Researcher: The target is KhpA, an RNA-binding protein from Actinomycetes, or possibly one domain of it: MLAQAVEHLIKNIVDFPDDVSVRSHENARGELLRVRVNPEDIGRVIGRNGRTANAVRTVAQAISDHKIRVDIMDVRR

The starting nanobody is: QLQLVESGGGLVQAGGSMRLSCAASRNFELFLVGWHRQAPGKQRELVAKIFLGATYYADSVKGRFTISRDNTKNTVYLQMNSLKVEDTAVYYCAAKDVFTNDEYWGQGTQVTVSS

The predicted pose of the binder on its target:
């Protein structure tokens, strides 16, 4: 649900949407979303000022009733 | 600019159902959309939010209210079931652009639940 929504958001803003994946991991601390993108898109997703990453984190937390963390990385990792 | 128009409000008996609509003037698929309500003499409170397929509900409405969207009609809905007198309020639709933080509000629609 949340992971799919975040994946959809990121696919709408990148040049290589087929390389986007979002995986959810839950533990006692909350939910971690791991976002993987094409290396050529990492700058677009993190962005100058961190605007895209901040928007993702803000909306993920706003729509959840539990703690959300978001890690954004390229597919080489 | 984004224009939002709420509709579907009116008078309903307690235990009844009602569906509100929030129609947008253009595509708002990537907006965080929420329903808020304000009862007389009280502060405005969040009722429900939707972003793409993810939803959130205030505890007071969980299990009774359902937020949904139809992107082909640029519309977000609030299905309200098992209505109580305390659900009486003006219901507002709000949409927030998650990148700019610009926030847009409708004019509201009155919901009155009679016992």
């Amino acid at each position: 649900m949340l992971a799919q929504a975040v994946e959809h958001l990121i696919k709408n803003i990148v040049d290589f949407p087929d390389d986007v994946s979002v995986r959810s991991h839950e533990n006692a601390r909350g939910e971690l979303l791991r976002v993987r993108v094409n290396p050529e898109d990492i700058g677009r997703v993190i962005g100058r000022n961190g605007r895209t990453a901040n928007a993702v984190r803000t909306v993920a937390q706003a729509i959840s009733d539990h703690k959300i963390r978001v890690d954004i990385m390229d597919v080489r990792r | 600019q984004l224009q939002l128009v709420e509709s579907g409000g009116g008078l309903v008996q307690a235990g009844g159902s009602m569906r509100l609509s929030c129609a947008a003037s253009r595509n708002f698929e990537l907006f965080l959309v929420g329903w808020h309500r304000q009862a007389p003499g009280k502060q405005r409170e969040l009722v429900a939010k939707i972003f793409l397929g993810a939803t959130y509900y205030a505890d007071s409405v969980k299990g009774r209210f359902t937020i949904s969207r139809d992107n082909t009609k640029n519309t977000v809905y609030l299905q309200m079931n098992s209505l109580k007198v305390e659900d009486t309020a003006v219901y507002y639709c709000a949409a927030k652009d998650v990148f700019t933080n610009d926030e847009y509000w409708g004019q509201g629609t009155q919901v009155t639940v009679s016992s």

Where do they meet?

Modeller: On a largely helical face, where the target's hydrophobic L9, I13, V59 and I63 lie among polar residues such as H8 and N12. All three binder CDR loops touch it. The structures are computed, and every verdict rests on prediction rather than measured affinity. Numbering is sequential along each chain, with no antibody scheme.

Researcher: Is binding predicted to be tighter or looser after the binder substitutions F51->L/T55->W?

Modeller: Far looser. In CDR2, F51 rests against target L9 and V59, while T55 only grazes target I63. The variant has no reliable pose, so contacts cannot show which substitution is responsible.

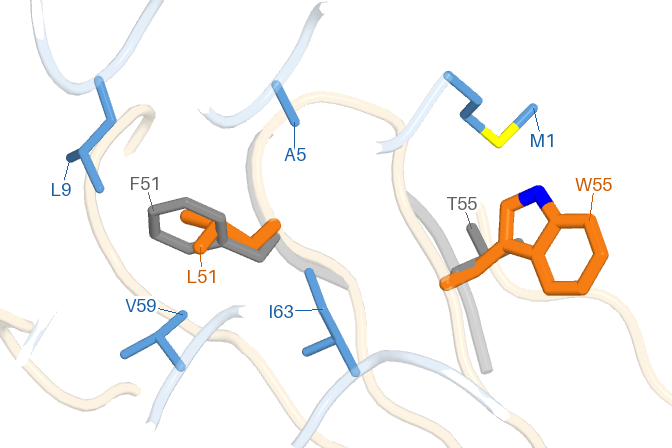
F51->L/T55->W near target L9, V59 and I63, with old side chains gray, new ones orange and target residues blue. Only one of the repeated predictions is pictured each time, with dashes for its possible hydrogen bonds; only those that persist from model to model count as bonds in the text.

Researcher: If we make A54->L/T55->W, do we lose affinity?

Modeller: Yes, predicted affinity falls sharply. The small A54 sits against target I63. Added bulk may crowd this spot, but the variant's placement is too uncertain to tell.

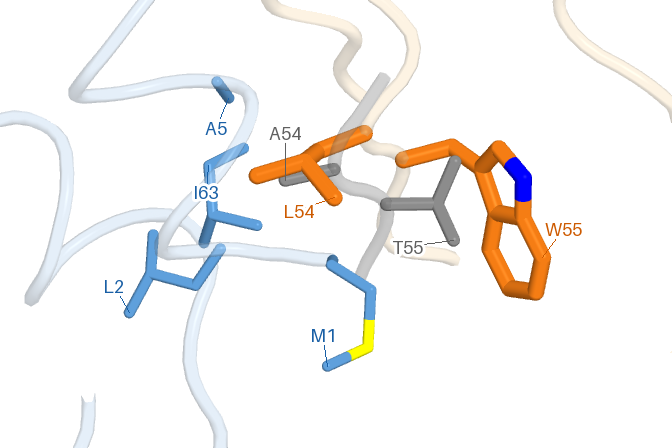
A54->L/T55->W near target L2, A5 and I63.

Researcher: Does K49->I/F99->L help or hurt?

Modeller: It hurts predicted binding badly. K49 hydrogen-bonds to the backbone of target A62, which isoleucine's side chain cannot do. In CDR3, F99 covers target L9, I13, T52 and A55, and leucine offers less surface. With no trustworthy new pose, either could matter.

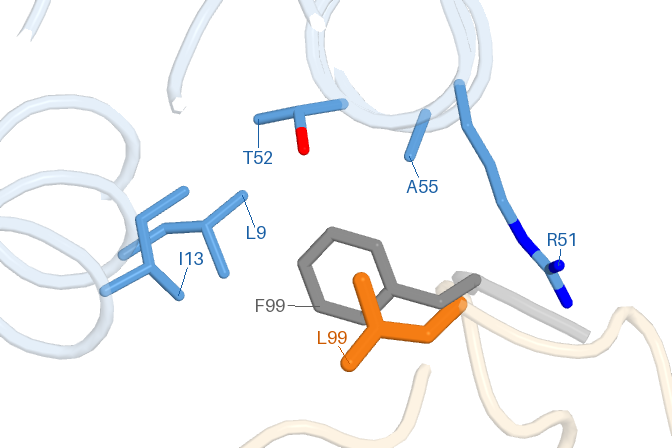
F99->L, overlaid on the earlier pose, near target L9, I13 and A55.

Researcher: Does E29->T/A54->N/V98->L leave binding unchanged?

Modeller: No, predicted binding drops steeply. E29 in CDR1 hydrogen-bonds to target H8, while A54 and V98 touch target I63 and V59 respectively. All three loops change together, and the new contacts are unresolved.

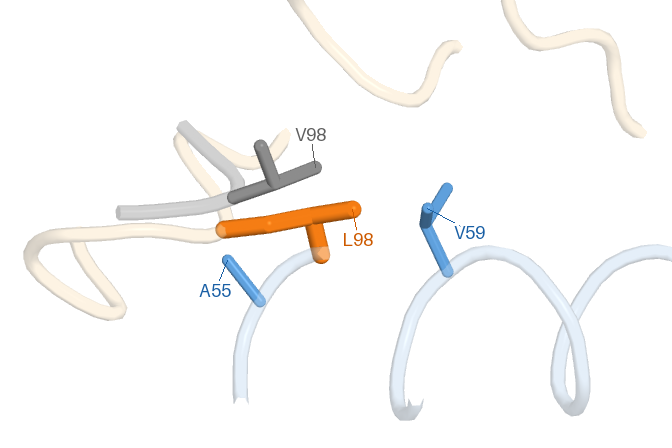
V98->L, overlaid on the earlier pose, near target A55 and V59.

Researcher: Is T55->W/F99->Q an upgrade?

Modeller: No, a large predicted downgrade, without a dependable pose. Polar glutamine probably suits F99's mostly hydrophobic patch poorly, though the tryptophan may contribute.

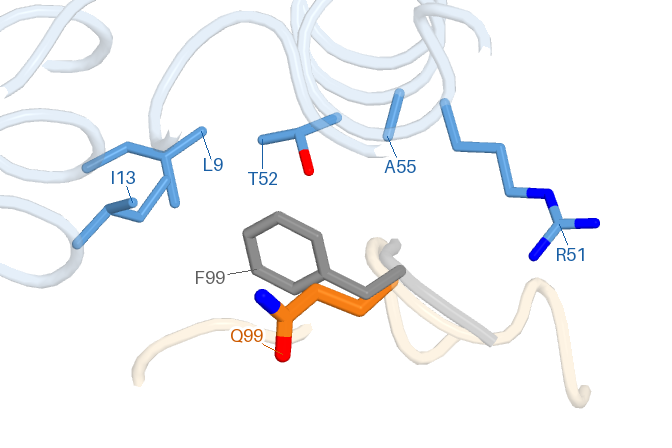
F99->Q near target L9, I13, T52 and A55.

Researcher: Which binds more tightly, the A54->G/T55->L variant or the working design?

Modeller: The working design, still our starting sequence, by a wide predicted margin. Glycine removes the methyl touching target I63 and may loosen CDR2, but the variant cannot be placed well enough to check.

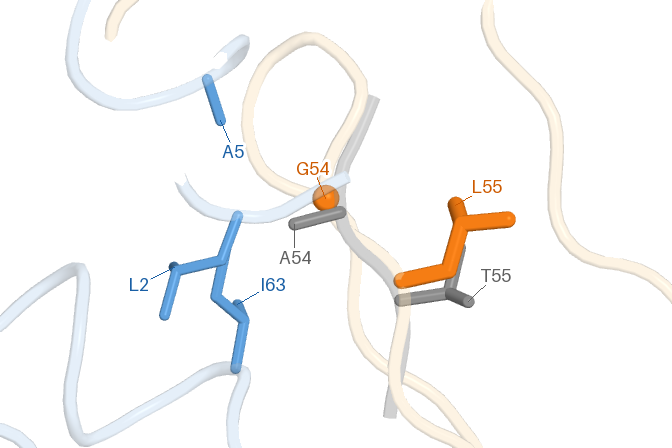
A54->G/T55->L near target L2, A5 and I63.

Researcher: Tighter or looser after I50->M/Y56->H/F99->Y?

Modeller: Looser, in the prediction. Binder residue 50 skims target I63 either way. H56 keeps target I63 but loses S64 and D65. Y99 loses target T52 and a backbone hydrogen bond to target R51, and K49's hydrogen bond goes too. Some new packing elsewhere apparently fails to compensate.

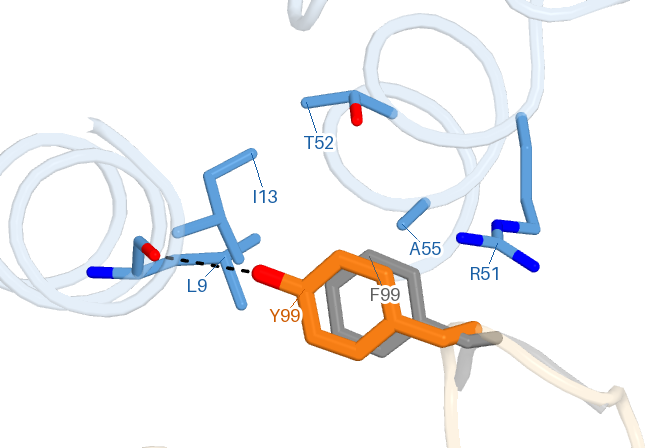
F99->Y near target L9, I13, R51 and T52.

Researcher: Do we lose affinity with K49->R/F51->R/F99->Y?

Modeller: Yes, computed affinity plunges, and no convincing pose emerges. Placing a charge where F51 meets hydrophobic target L9 and V59 is one plausible cause.

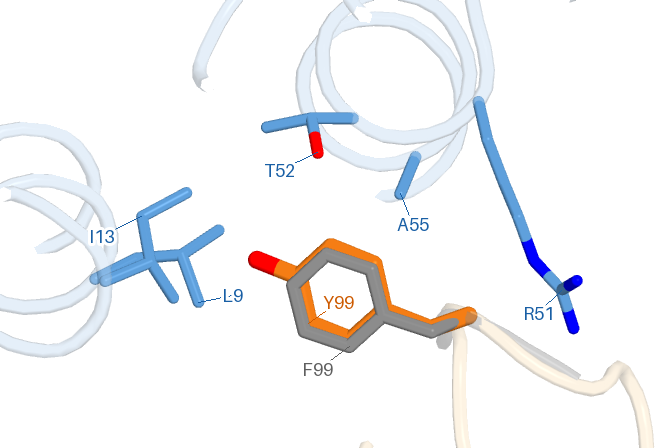
F99->Y, overlaid on the earlier pose, near target L9, I13 and A55.

Researcher: Does K49->W/A54->M help or hurt?

Modeller: It is predicted to hurt greatly. It removes the lysine amine that bonds to target A62 and enlarges both side chains. Where they end up is uncertain.

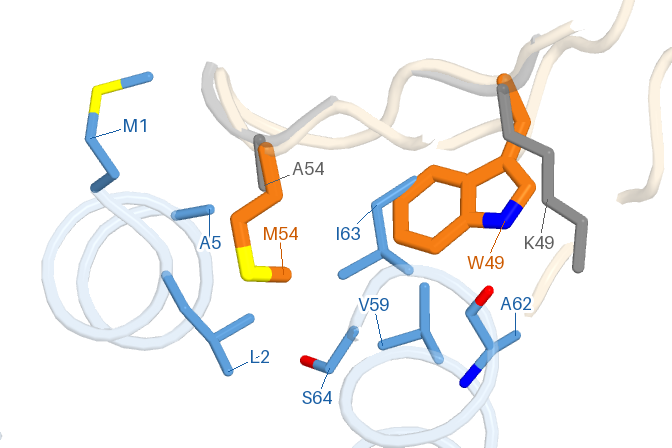
K49->W/A54->M, overlaid on the earlier pose, near target L2, A62 and I63.

Researcher: Does G53->E/Y56->N leave binding unchanged?

Modeller: No, predicted binding goes up, and this becomes the working design. G53 hardly reaches target M1, whereas E53 meets target Q4 and hydrogen-bonds to target H8. N56 trades tyrosine's packing against target S64 and D65 for a hydrogen bond to the backbone of target I63. Either new bond could explain the gain, despite binder L32 leaving target V59.

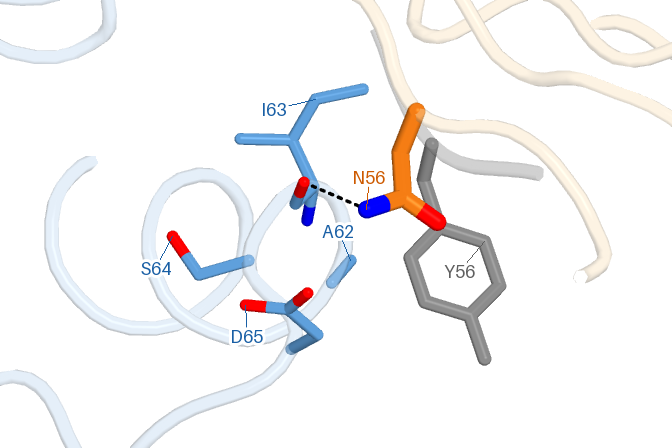
Y56->N near target I63, S64 and D65.

Researcher: Is L30->F/F31->W/L52->I an upgrade?

Modeller: Yes, a predicted upgrade, and it is carried forward. F30 keeps leucine's contact with target N12 and adds H8 and L9. I52 touches target A5, H8 and L9 as before, and binder residue 31 still has no lasting contact. F51 gains target I63, while E53 loses target H8. Broader hydrophobic packing may outweigh that loss.

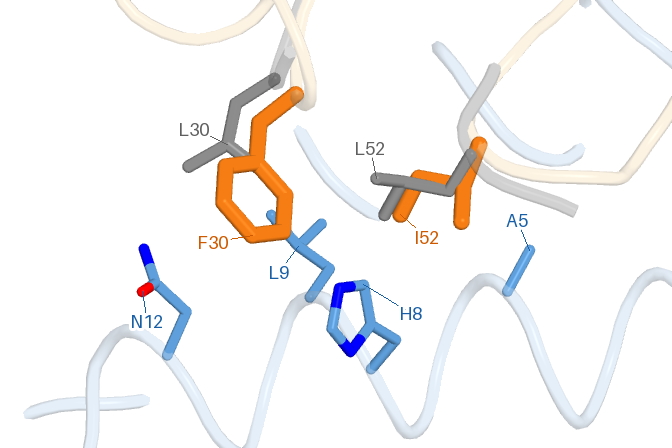
L30->F/L52->I near target A5, H8, L9 and N12.

Researcher: Compare F51->V/N56->Y with the working design: which binds more tightly?

Modeller: The working design is predicted to, by far. V51 keeps target V59 and I63 but no longer reaches A5 and L9. Y56 loses asparagine's hydrogen bonds to target I63 and, in this comparison, D65. A salt bridge from binder K62 to target D65 also disappears.

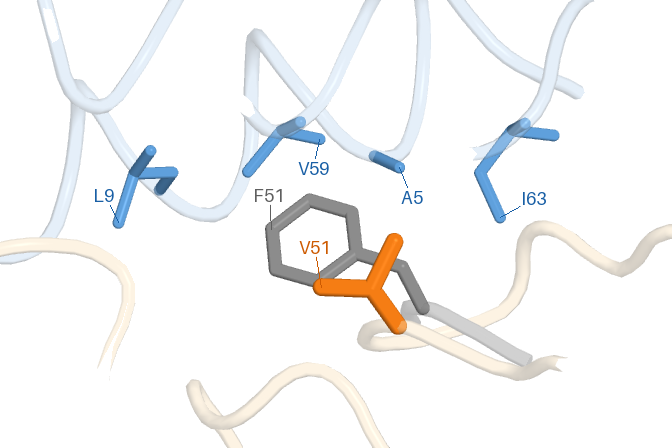
F51->V near target A5, L9, V59 and I63.

Researcher: Tighter or looser after F28->I/F30->L/N101->Q?

Modeller: Tighter, as modelled, making this the working design. The restored L30 keeps target L9 and N12 but drops H8, and F99 picks up target I13. Binder residues 28 and 101 make no steady contact before or after, so the contacts do not clearly explain the gain.

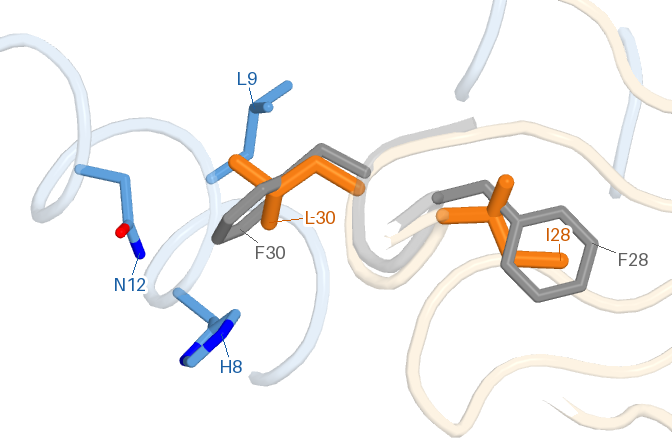
F28->I/F30->L with target H8, L9 and N12.

Researcher: If we make F51->M/N56->T, do we lose affinity?

Modeller: Yes, expected affinity falls a long way. M51 loses target L9, and T56 touches target I63 without the backbone hydrogen bond. Both losses echo F51->V/N56->Y, though neither variant separates them.

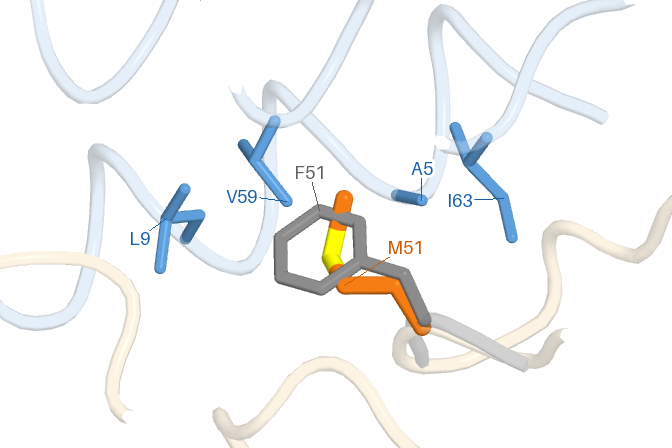
F51->M near target A5, L9, V59 and I63.

Researcher: Does E29->Y/T55->Y/N56->F help or hurt?

Modeller: It hurts modelled binding severely. Y29 merely brushes target H8, losing glutamate's hydrogen bond, and Y55 stays marginal. F56 spreads over target I63, S64 and D65, but its ring cannot supply asparagine's backbone bond. Aromatic surface seems a poor exchange for these polar contacts.

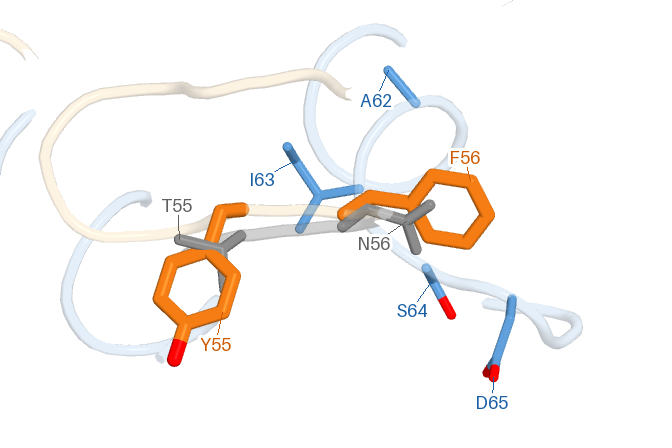
T55->Y/N56->F near target I63, S64 and D65.

Researcher: Does K49->M/A54->M/N56->W leave binding unchanged?

Modeller: No, predicted binding goes far down. M54 adds target M1, L2 and A5, and Q101 gains a hydrogen bond to target T58. However, M49 and W56 lose the bonds to the target backbone at A62 and I63, and F51 slips off target I63. Those losses probably outweigh the additions.

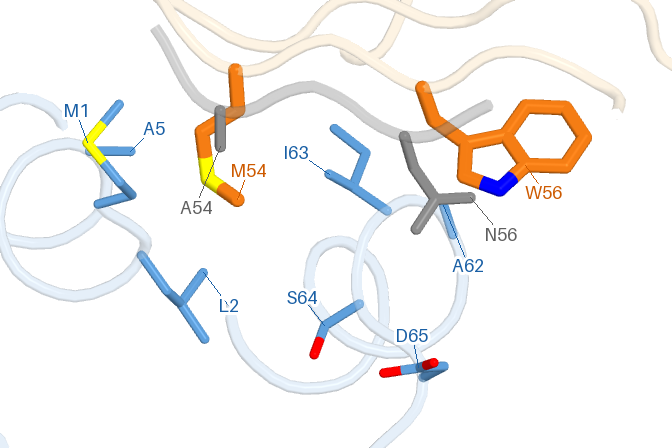
A54->M/N56->W near target M1, L2, A5 and I63.

Researcher: Which design comes out best overall?

Modeller: The one carrying F28->I/F31->W/L52->I/G53->E/Y56->N/N101->Q, with position 30 back to leucine. It is predicted to bind far better than the start, with a confidently modelled interface: QLQLVESGGGLVQAGGSMRLSCAASRNIELWLVGWHRQAPGKQRELVAKIFIEATNYADSVKGRFTISRDNTKNTVYLQMNSLKVEDTAVYYCAAKDVFTQDEYWGQGTQVTVSS

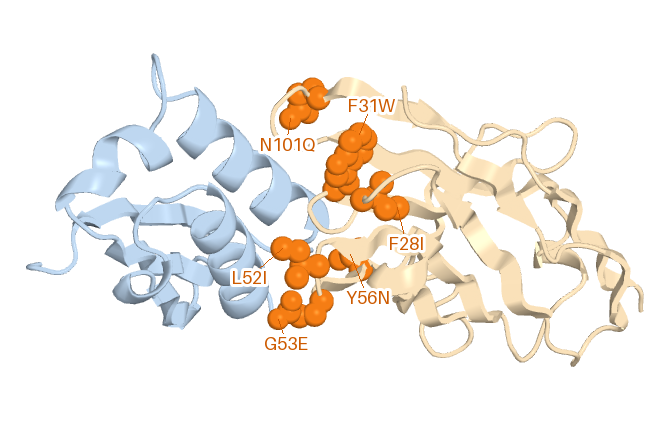
The final complex, with the target pale blue, the binder pale orange and side chains that differ from the start as orange spheres.

Researcher: What does this target want from a binder?

Modeller: The predictions favor a hydrophobic center. Binder F51 spans target A5, L9, V59 and I63, and F99 covers target L9, I13, T52 and A55, supported by the binder's L30, I52, A54 and V98.

Around it, they favor polar side chains: E29 bonding to target H8, E53 lying against target Q4 and A5, and K49 and N56 bonding to the target backbone at A62 and I63, where the helix ends.

They disfavor replacing either central phenylalanine, changing the small A54, enlarging T55, or trading those hydrogen bonds for hydrophobic bulk. Every variant combines substitutions, so each preference at a single position remains an inference.